# Tuning an antibody against a thyroglobulin type-1 domain

## The starting design

The starting design was an antibody Fv, a pair of heavy-chain and light-chain variable domains, set against a largely helical face of a type-1 domain from human thyroglobulin.

Target sequence: PTTCEKSRTSGLLSSWKQARSQENPSPKDLFVPACLETGEYARLQASGAGTWCVDPASGEELRPGSSSSAQC

Starting design: VH: EVQLVESGGGLVKPGGSLRLSCAASGFTFSYFSMHWVRQTPEKRLEWVATINKDGSSTYFPDSVKGRFTISRDNAKNSLYLQMNSLRAEDTAVYYCARTVELRGFPGLYDMDVWGQGTTVTVSS VL: DIVMTQTPLSLSVTPGQPASISCKSSQRLKPLYGLILLNWYLQKPGQSPQLLIYYALYRESGVPDRFSGSGSGTDFTLKISRVEAEDVGVYYCMQTSKSPFTFGGGTKVEIK

Co-folded model of the target and the binder:
Amino acid sequence: PTTCEKSRTSGLLSSWKQARSQENPSPKDLFVPACLETGEYARLQASGAGTWCVDPASGEELRPGSSSSAQC
Amino acid sequence: EVQLVESGGGLVKPGGSLRLSCAASGFTFSYFSMHWVRQTPEKRLEWVATINKDGSSTYFPDSVKGRFTISRDNAKNSLYLQMNSLRAEDTAVYYCARTVELRGFPGLYDMDVWGQGTTVTVSS
Amino acid sequence: DIVMTQTPLSLSVTPGQPASISCKSSQRLKPLYGLILLNWYLQKPGQSPQLLIYYALYRESGVPDRFSGSGSGTDFTLKISRVEAEDVGVYYCMQTSKSPFTFGGGTKVEIK
């Protein structure tokens, strides 16, 4: 499995535990990375807190003004 | 306390109908897929129906498809199973169960909390 | 339909001894999002089923660490390292890899 796929599995397990363990947790506030069918990170990532752009191979956040695929 | 309580079971003749209810409390019902699972007199467990958290998708095995309908009312924290054209083999204890539904990750069903069950007997 | 076959059908165990329950699927259970879609439940006498192990490997909250799940593909195992009186009941596996979702026939565990 790719780095994105491992992170997705870990994020899913954490999200399941949090969502089921408390009377208060909201699943929509939890972050699980989005992976392409190729196994790389989708360029646009999202959580309840917002969206950001990442490098598909590494998953690292791209900075404003980088030469990434612009909007993502 | 997370709780699911089924009701509506009873004795019914073949060809009859029953409507089961499942009352949820102690958790945010609208975040959960819901399921009906039945236990036969021989103690076998059989999945009967699943409905997603907003009610837009429902799923059934062929054994009940076309005869049973699953629905939910999120404002009332309630899940329903409408059973029509009942047969002797539908005799069972019917449980409701929940699964938290994570956006974008369909198809995961742990069924972590079950109710106490309600008994349906289909007999002449 | 995926048939889930549990062995043994029943098991009589001296307290403090280990127990092992097998669940075999008629088809490979393909992982989804890296998770194995196989759960284990315990139904204690007079009670409804309760989740013990989800997605083959992970203990539900409140389940003692003497319970563990393992396996992949078609072969899955639930182990109890030291059986206690409170572990009596019927154990069921369930797959949700392919519709219709199906359960094993159950393994009755009792104390001798």
């Amino acid at each position: 499995p790719t780095t994105c796929e491992k992170s997705r599995t870990s994020g899913l397990l954490s999200s399941w535990k949090q969502a089921r363990s408390q009377e208060n947790p909201s699943p929509k506030d939890l972050f699980v990375p989005a992976c392409l069918e190729t196994g790389e990170y989708a360029r646009l990532q999202a959580s309840g807190a917002g969206t950001w752009c990442v490098d598909p191979a590494s998953g690292e956040e791209l900075r404003p003004g980088s030469s990434s695929s612009a909007q993502c | 306390e997370v709780q699911l309580v089924e009701s509506g079971g009873g004795l019914v003749k073949p060809g009859g109908s029953l409507r089961l209810s499942c009352a949820a409390s102690g958790f945010t019902f609208s975040y959960f897929s819901m399921h009906w699972v039945r236990q036969t007199p021989e103690k076998r467990l059989e999945w009967v129906a699943t409905i997603n958290k907003d009610g837009s998708s429902t799923y059934f095995p062929d054994s009940v498809k076309g005869r049973f309908t699953i629905s939910r009312d999120n404002a009332k924290n309630s899940l329903y199973l409408q059973m029509n054209s009942l047969r002797a083999e539908d005799t069972a204890v019917y449980y409701c169960a929940r699964t938290v539904e994570l956006r974008g990750f369909p198809g995961l069903y742990d069924m972590d909390v079950w109710g106490q069950g309600t008994t349906v007997t289909v007999s002449s | 339909d995926i048939v889930m076959t549990q062995t043994p059908l029943s098991l009589s165990v001296t307290p403090g001894q280990p127990a092992s329950i097998s669940c075999k699927s008629s088809q490979r259970l393909k992982p989804l999002y890296g998770l194995i879609l196989l759960n284990w439940y315990l139904q204690k006498p007079g009670q409804s089923p309760q989740l013990l192990i989800y997605y083959a490997l992970y203990r539900e909250s409140g389940v003692p660490d003497r319970f563990s799940g393992s396996g992949s593909g078609t072969d899955f195992t639930l182990k109890i390292s030291r059986v206690e009186a409170e572990d009596v009941g019927v154990y069921y596996c369930m797959q949700t890899s392919k519709s219709p979702f199906t359960f094993g026939g159950g393994t009755k565990v009792e104390i001798k």

Structures and outcomes alike were computed, not measured, with binding effects inferred from modelled complexes and their interfaces. Residues are numbered sequentially along each chain, not by an antibody scheme.

The third heavy-chain binding loop, CDR-H3, supplied much of the interface. Heavy-chain T99, V100, L102, L108 and D110 gathered around target W16, while heavy-chain F105 lay against target R8, L12 and V32. Target R20 formed salt bridges with heavy-chain D110 and D112 and light-chain E60.

Light-chain Y33 touched target L12 and made a backbone hydrogen bond to target T9. Light-chain L35 and Y58 covered target L13, and light-chain Y55 met target W16. Heavy-chain Y31 rested on target S26 and P27.

Each step applied a few swaps to the parent, meaning the best design so far, and was compared with it.

## Step 1: heavy-chain L102A and light-chain Y33W

Heavy-chain L102A with light-chain Y33W was predicted to diminish binding, so the parent stayed. The variant could not be placed reliably, leaving only the old contacts to reason from. Alanine would remove most of the nonpolar side chain that met target W16, and tryptophan might crowd the spot beside target L12. Either could have been responsible.

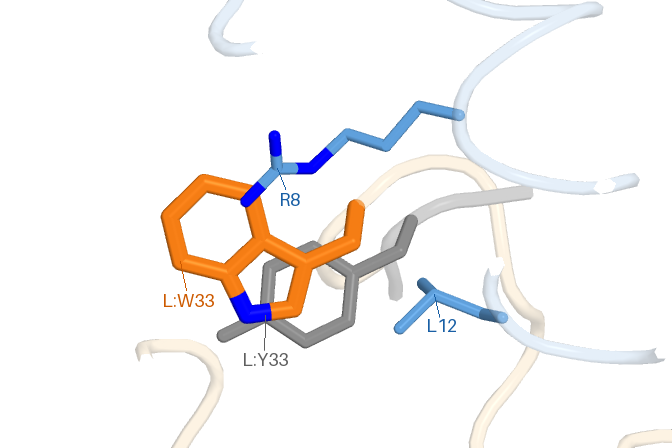
Light-chain Y33W near target R8 and L12, with the old side chain gray, the new one orange and target residues blue. Dashes in these pictures mark polar contacts in a single prediction; the text follows the consensus of the predictions, so the two can differ.

## Step 2: heavy-chain F105Y, light-chain Y58F and S99L

Predicted binding was about unchanged by heavy-chain F105Y with light-chain Y58F and S99L, and none was kept. The first swap added a hydroxyl to the ring facing target R8, L12 and V32, and the second removed one from the ring on target L13. Light-chain S99 had lacked a stable contact. Keeping both rings may have preserved the packing, but no dependable pose was available to check.

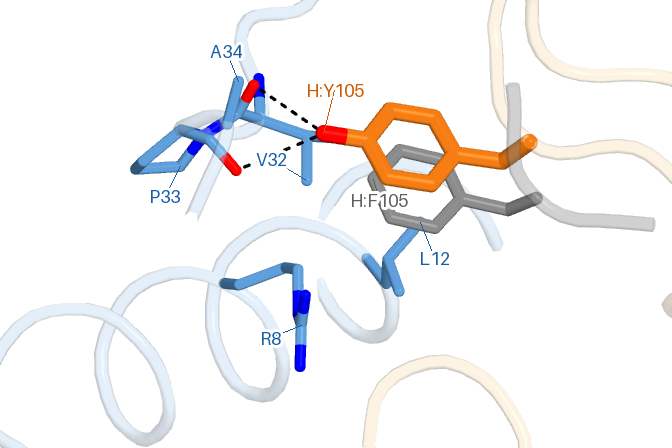
Heavy-chain F105Y with target R8, L12, V32, P33 and A34.

## Step 3: heavy-chain F105V and D112E, light-chain Y58K

Combining heavy-chain F105V and D112E with light-chain Y58K diminished predicted binding, and the set was dropped. Its position on the target was uncertain, so explanations are tentative. Valine offers less surface than phenylalanine for spanning target R8, L12 and V32. Glutamate keeps the charge that paired with target R20 but changes its reach, and lysine brings a charge to where a ring had covered the nonpolar target L13.

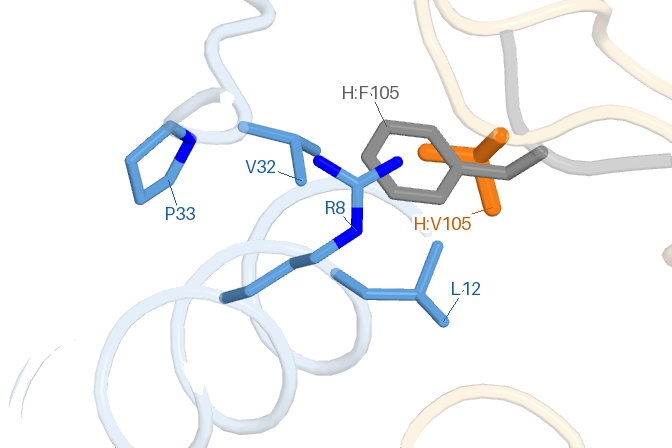
Heavy-chain F105V beside target R8, L12, V32 and P33.

## Step 4: heavy-chain F105Y and light-chain Y58F

Heavy-chain F105Y and light-chain Y58F were predicted to diminish binding slightly, leaving the parent in place. This repeated step 2 without light-chain S99L, and again the complex could not be modelled with confidence. Adding a hydroxyl near target L12 while removing one near target L13 brought no apparent benefit, and contacts could not explain the small gap between the two steps.

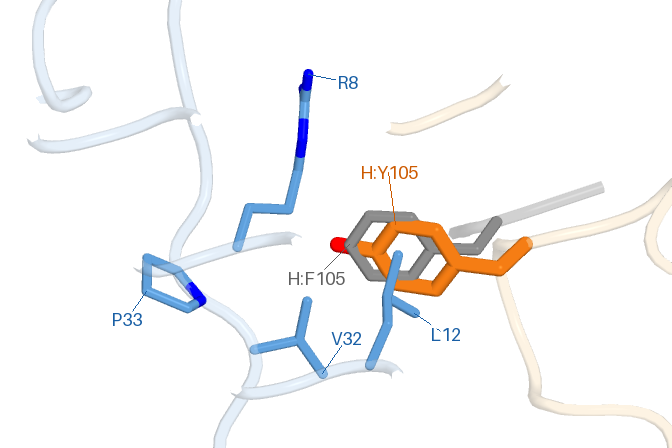
Heavy-chain F105Y and target R8, L12, V32 and P33.

## Step 5: heavy-chain F105Y and D110V

Pairing heavy-chain F105Y with D110V was predicted to boost binding, and this design became the parent. Heavy-chain Y105 kept the contacts with target R8, L12 and V32. Heavy-chain V110 gave up the salt bridge to target R20 but stayed against target W16, and light-chain Y55 gained a contact with target L13.

Valine plausibly suits a tryptophan neighbor better than aspartate, whose charge is costly to bury, and target R20 had other acidic partners. Since F105Y had not helped in earlier combinations, D110V was the likelier contributor, though neither was tested alone.

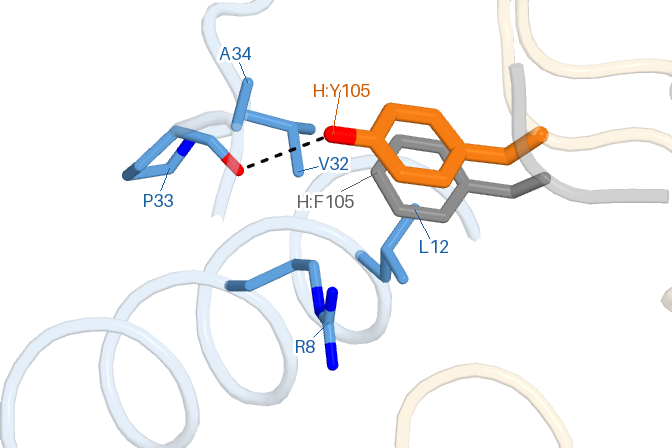
Heavy-chain F105Y among target R8, L12, V32, P33 and A34.

## Step 6: light-chain K30L and E60D

Light-chain K30L and E60D left predicted binding much as it was and were not adopted. Neither lysine nor leucine at light-chain position 30 engaged the target consistently. Light-chain D60 bridged to target R20 as glutamate had, suggesting that the shorter acid could still reach.

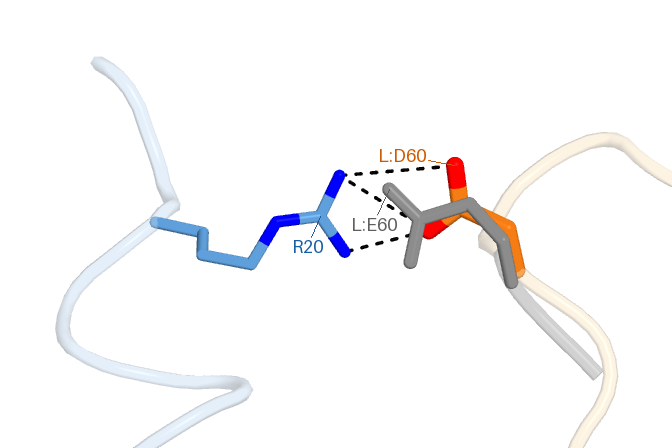
Light-chain E60D beside target R20.

## Step 7: heavy-chain T99S, light-chain G34L and E60D

A predicted boost in binding followed heavy-chain T99S with light-chain G34L and E60D, and all three were carried forward. Light-chain G34 had only grazed target T9, whereas leucine lay against target P1, E5 and T9. Light-chain D60 maintained the salt bridge to target R20. Heavy-chain T99 had no persistent contact in this parent, and neither did serine.

The leucine's added surface was the most visible change, but it could not be credited separately from the other swaps.

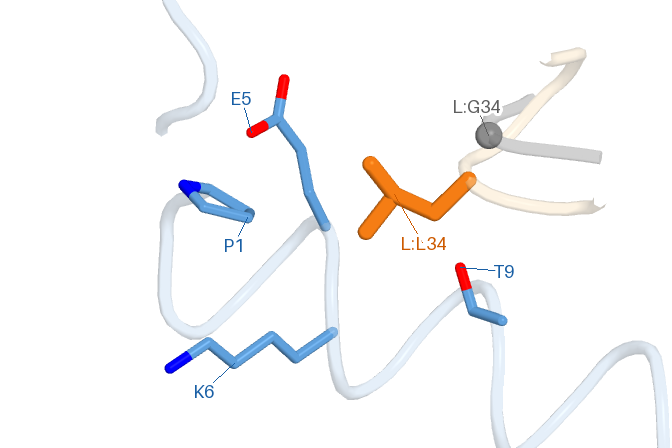
Light-chain G34L with target P1, E5, K6 and T9.

## Step 8: heavy-chain Y31S and light-chain L34G

With heavy-chain Y31S and light-chain L34G, binding was predicted to hold about level, so the parent was retained. Glycine lost the leucine's packing and merely brushed target T9. Heavy-chain Y31 was not steadily engaged in this parent, nor was its replacement.

Elsewhere, heavy-chain T28 gained a backbone hydrogen bond to target Q22 and heavy-chain F32 met target R20, while heavy-chain L108 left target L12. The gains may have offset the losses, or light-chain L34 may have mattered less than its contacts implied.

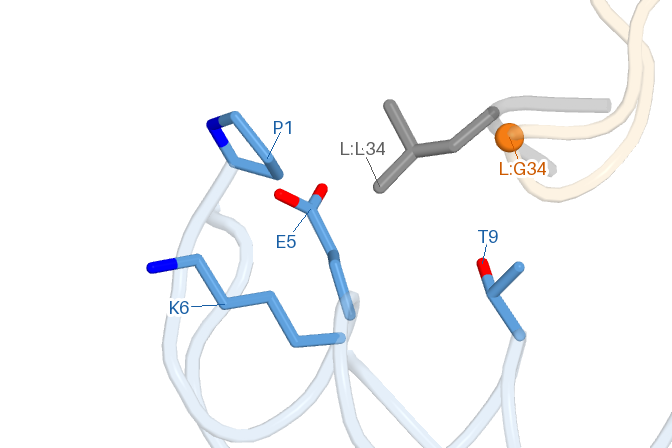
Light-chain L34G with target P1, E5, K6 and T9.

## Step 9: heavy-chain K53S and light-chain K98E

Heavy-chain K53S and light-chain K98E were predicted to boost binding, giving a new parent. Neither position held a stable target contact before or after, although heavy-chain Y31 regained its place on target S26 and P27.

Direct contacts at the swapped sites therefore did not explain the result. Both swaps made the antibody less positive, which might ease its approach to a face bearing target K6, R8, K17, R20 and K28. A subtle shift in the loops was also possible.

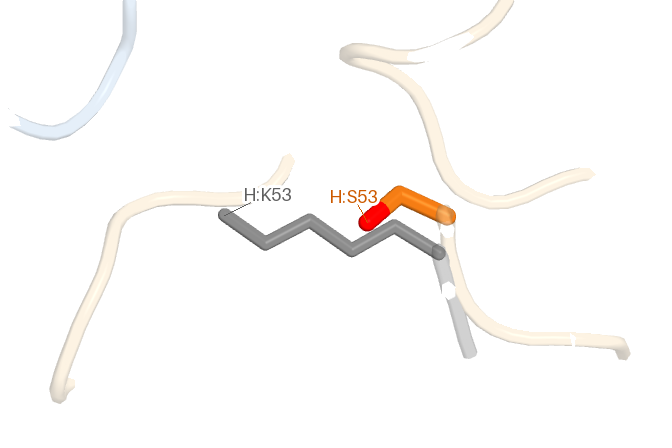
Heavy-chain K53S, with no target residue near enough to be drawn.

## Step 10: light-chain Y55S and D60W

Light-chain Y55S with D60W was predicted to diminish binding sharply and was discarded. No trustworthy pose emerged. In the parent, light-chain Y55 had covered target L13 and light-chain D60 had paired with target R20. Serine is probably too small to replace that ring, and bulky, uncharged tryptophan cannot form a salt bridge.

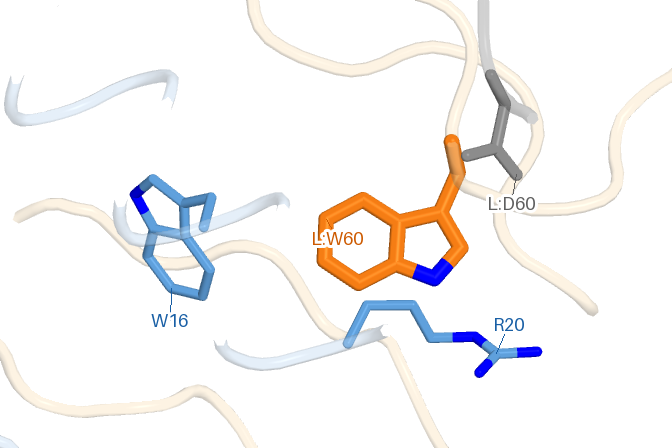
Light-chain D60W near target W16 and R20.

## Step 11: light-chain Y54F and D60E

The swaps Y54F and D60E in the light chain diminished predicted binding, and the parent stood. Light-chain position 54, in the framework, still touched target W16, and the acid still bridged to target R20.

The differences lay farther away. Heavy-chain T28 lost a hydrogen bond to target N24, heavy-chain Y31 left target S26, and heavy-chain L102 moved from target L12 to W16. Heavy-chain E1 and V2 picked up target Q22. These conservative swaps may have shifted how the whole antibody sat, though which one mattered was unresolved.

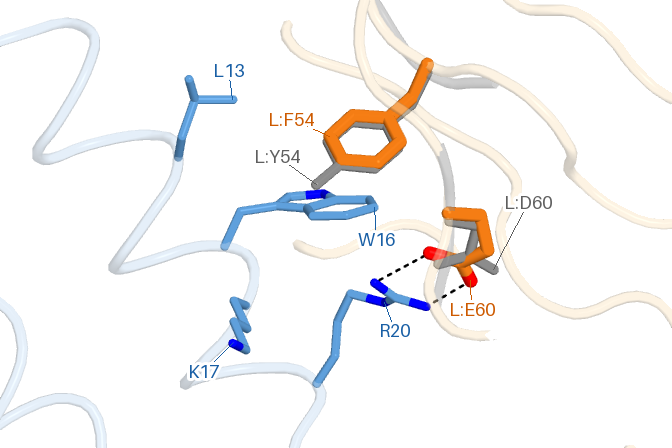
Light-chain Y54F and D60E with target L13, W16, K17 and R20.

## Step 12: heavy-chain Y31S and R103K, light-chain L34G

Heavy-chain Y31S and R103K with light-chain L34G were predicted to diminish binding and were not kept. Heavy-chain Y31 had by now spread along target N24 through P27, and serine held none of those contacts. Heavy-chain K103 lost the arginine's contact with target K28, and light-chain G34 left target P1 and scarcely reached T9. Among wider shifts, heavy-chain L102 and L108 came off target L12.

Two of these swaps had been tolerated in step 8. The tyrosine may have become more valuable once it engaged the target loop, or R103K may have caused the decline.

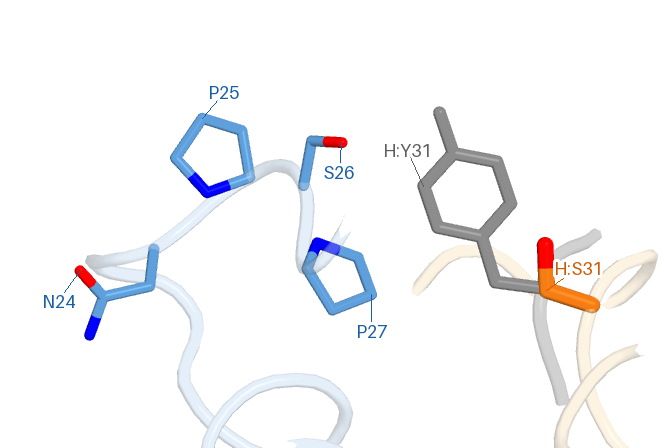
Heavy-chain Y31S beside target N24, P25, S26 and P27.

## Step 13: heavy-chain F27Y and light-chain Y58S

Heavy-chain F27Y and light-chain Y58S made little difference to predicted binding, and the parent remained. Either ring at heavy-chain position 27 only skimmed target N24. Light-chain S58 lost most of the contact with target L13, while heavy-chain D112 gained one with target W16. The light-chain Y58 ring thus seemed dispensable here, perhaps because neighboring side chains also covered target L13.

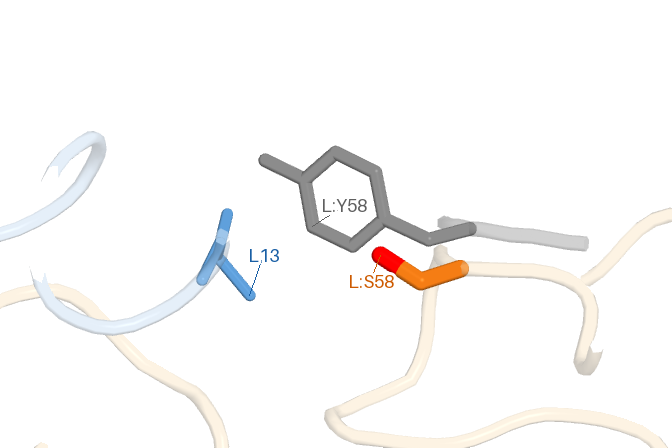
Light-chain Y58S next to target L13.

## Step 14: heavy-chain T28Y, light-chain Y55V and D60Y

Predicted binding was greatly diminished by heavy-chain T28Y with light-chain Y55V and D60Y, so these were rejected. Heavy-chain Y28 traded hydrogen bonding with target N24 for packing against P25. Light-chain V55 touched target W16 in place of L13. Light-chain Y60 lay against target R20 and hydrogen-bonded to it, but the salt bridge was gone, and heavy-chain V100 and D112 no longer packed against that arginine.

New hydrogen bonds to target Q22, P25 and K28 evidently did not compensate. As in step 10, light-chain positions 55 and 60 changed together, so their effects could not be separated.

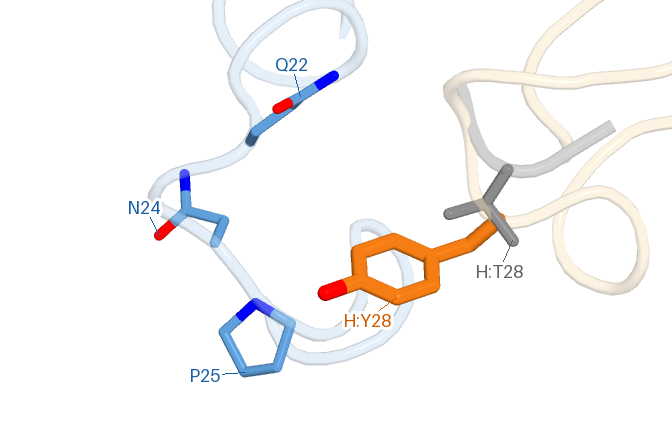
Heavy-chain T28Y with target Q22, N24 and P25.

## The resulting design

The best design was the one made in step 9: VH: EVQLVESGGGLVKPGGSLRLSCAASGFTFSYFSMHWVRQTPEKRLEWVATINSDGSSTYFPDSVKGRFTISRDNAKNSLYLQMNSLRAEDTAVYYCARSVELRGYPGLYVMDVWGQGTTVTVSS VL: DIVMTQTPLSLSVTPGQPASISCKSSQRLKPLYLLILLNWYLQKPGQSPQLLIYYALYRDSGVPDRFSGSGSGTDFTLKISRVEAEDVGVYYCMQTSESPFTFGGGTKVEIK

It carried heavy-chain K53S, T99S, F105Y and D110V, and light-chain G34L, E60D and K98E. Together they were predicted to boost binding greatly over the start, with moderate confidence in the modelled interface.

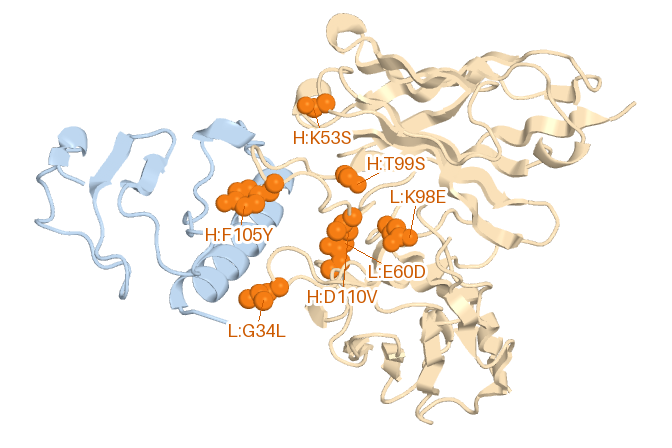
The final complex, with the target pale blue, the antibody pale orange and side chains that differ from the start as orange spheres.

## What this target wants from a binder

The predictions favored nonpolar and aromatic cover for the target helix. Heavy-chain V100 and V110 and light-chain L51 and Y54 surrounded target W16. Heavy-chain L102, Y105 and L108 and light-chain Y33 covered target L12, while light-chain L35 and Y55 lay on target L13. Target R20 was best served by acidic partners, namely the aspartates at heavy-chain 112 and light-chain 60.

At the edges, the favored design had a small hydrogen-bonding residue at heavy-chain 28 and a ring at heavy-chain 31 for target N24 through P27. Leucine at light-chain 34 added contact of less certain value, and lower positive charge outside the interface appeared helpful.

The predictions argued most strongly against replacing the light-chain Y55 ring and D60 acid together. They also disfavored combinations that shrank heavy-chain L102, the ring at heavy-chain 105, or an engaged heavy-chain Y31, although none of those swaps was tested alone.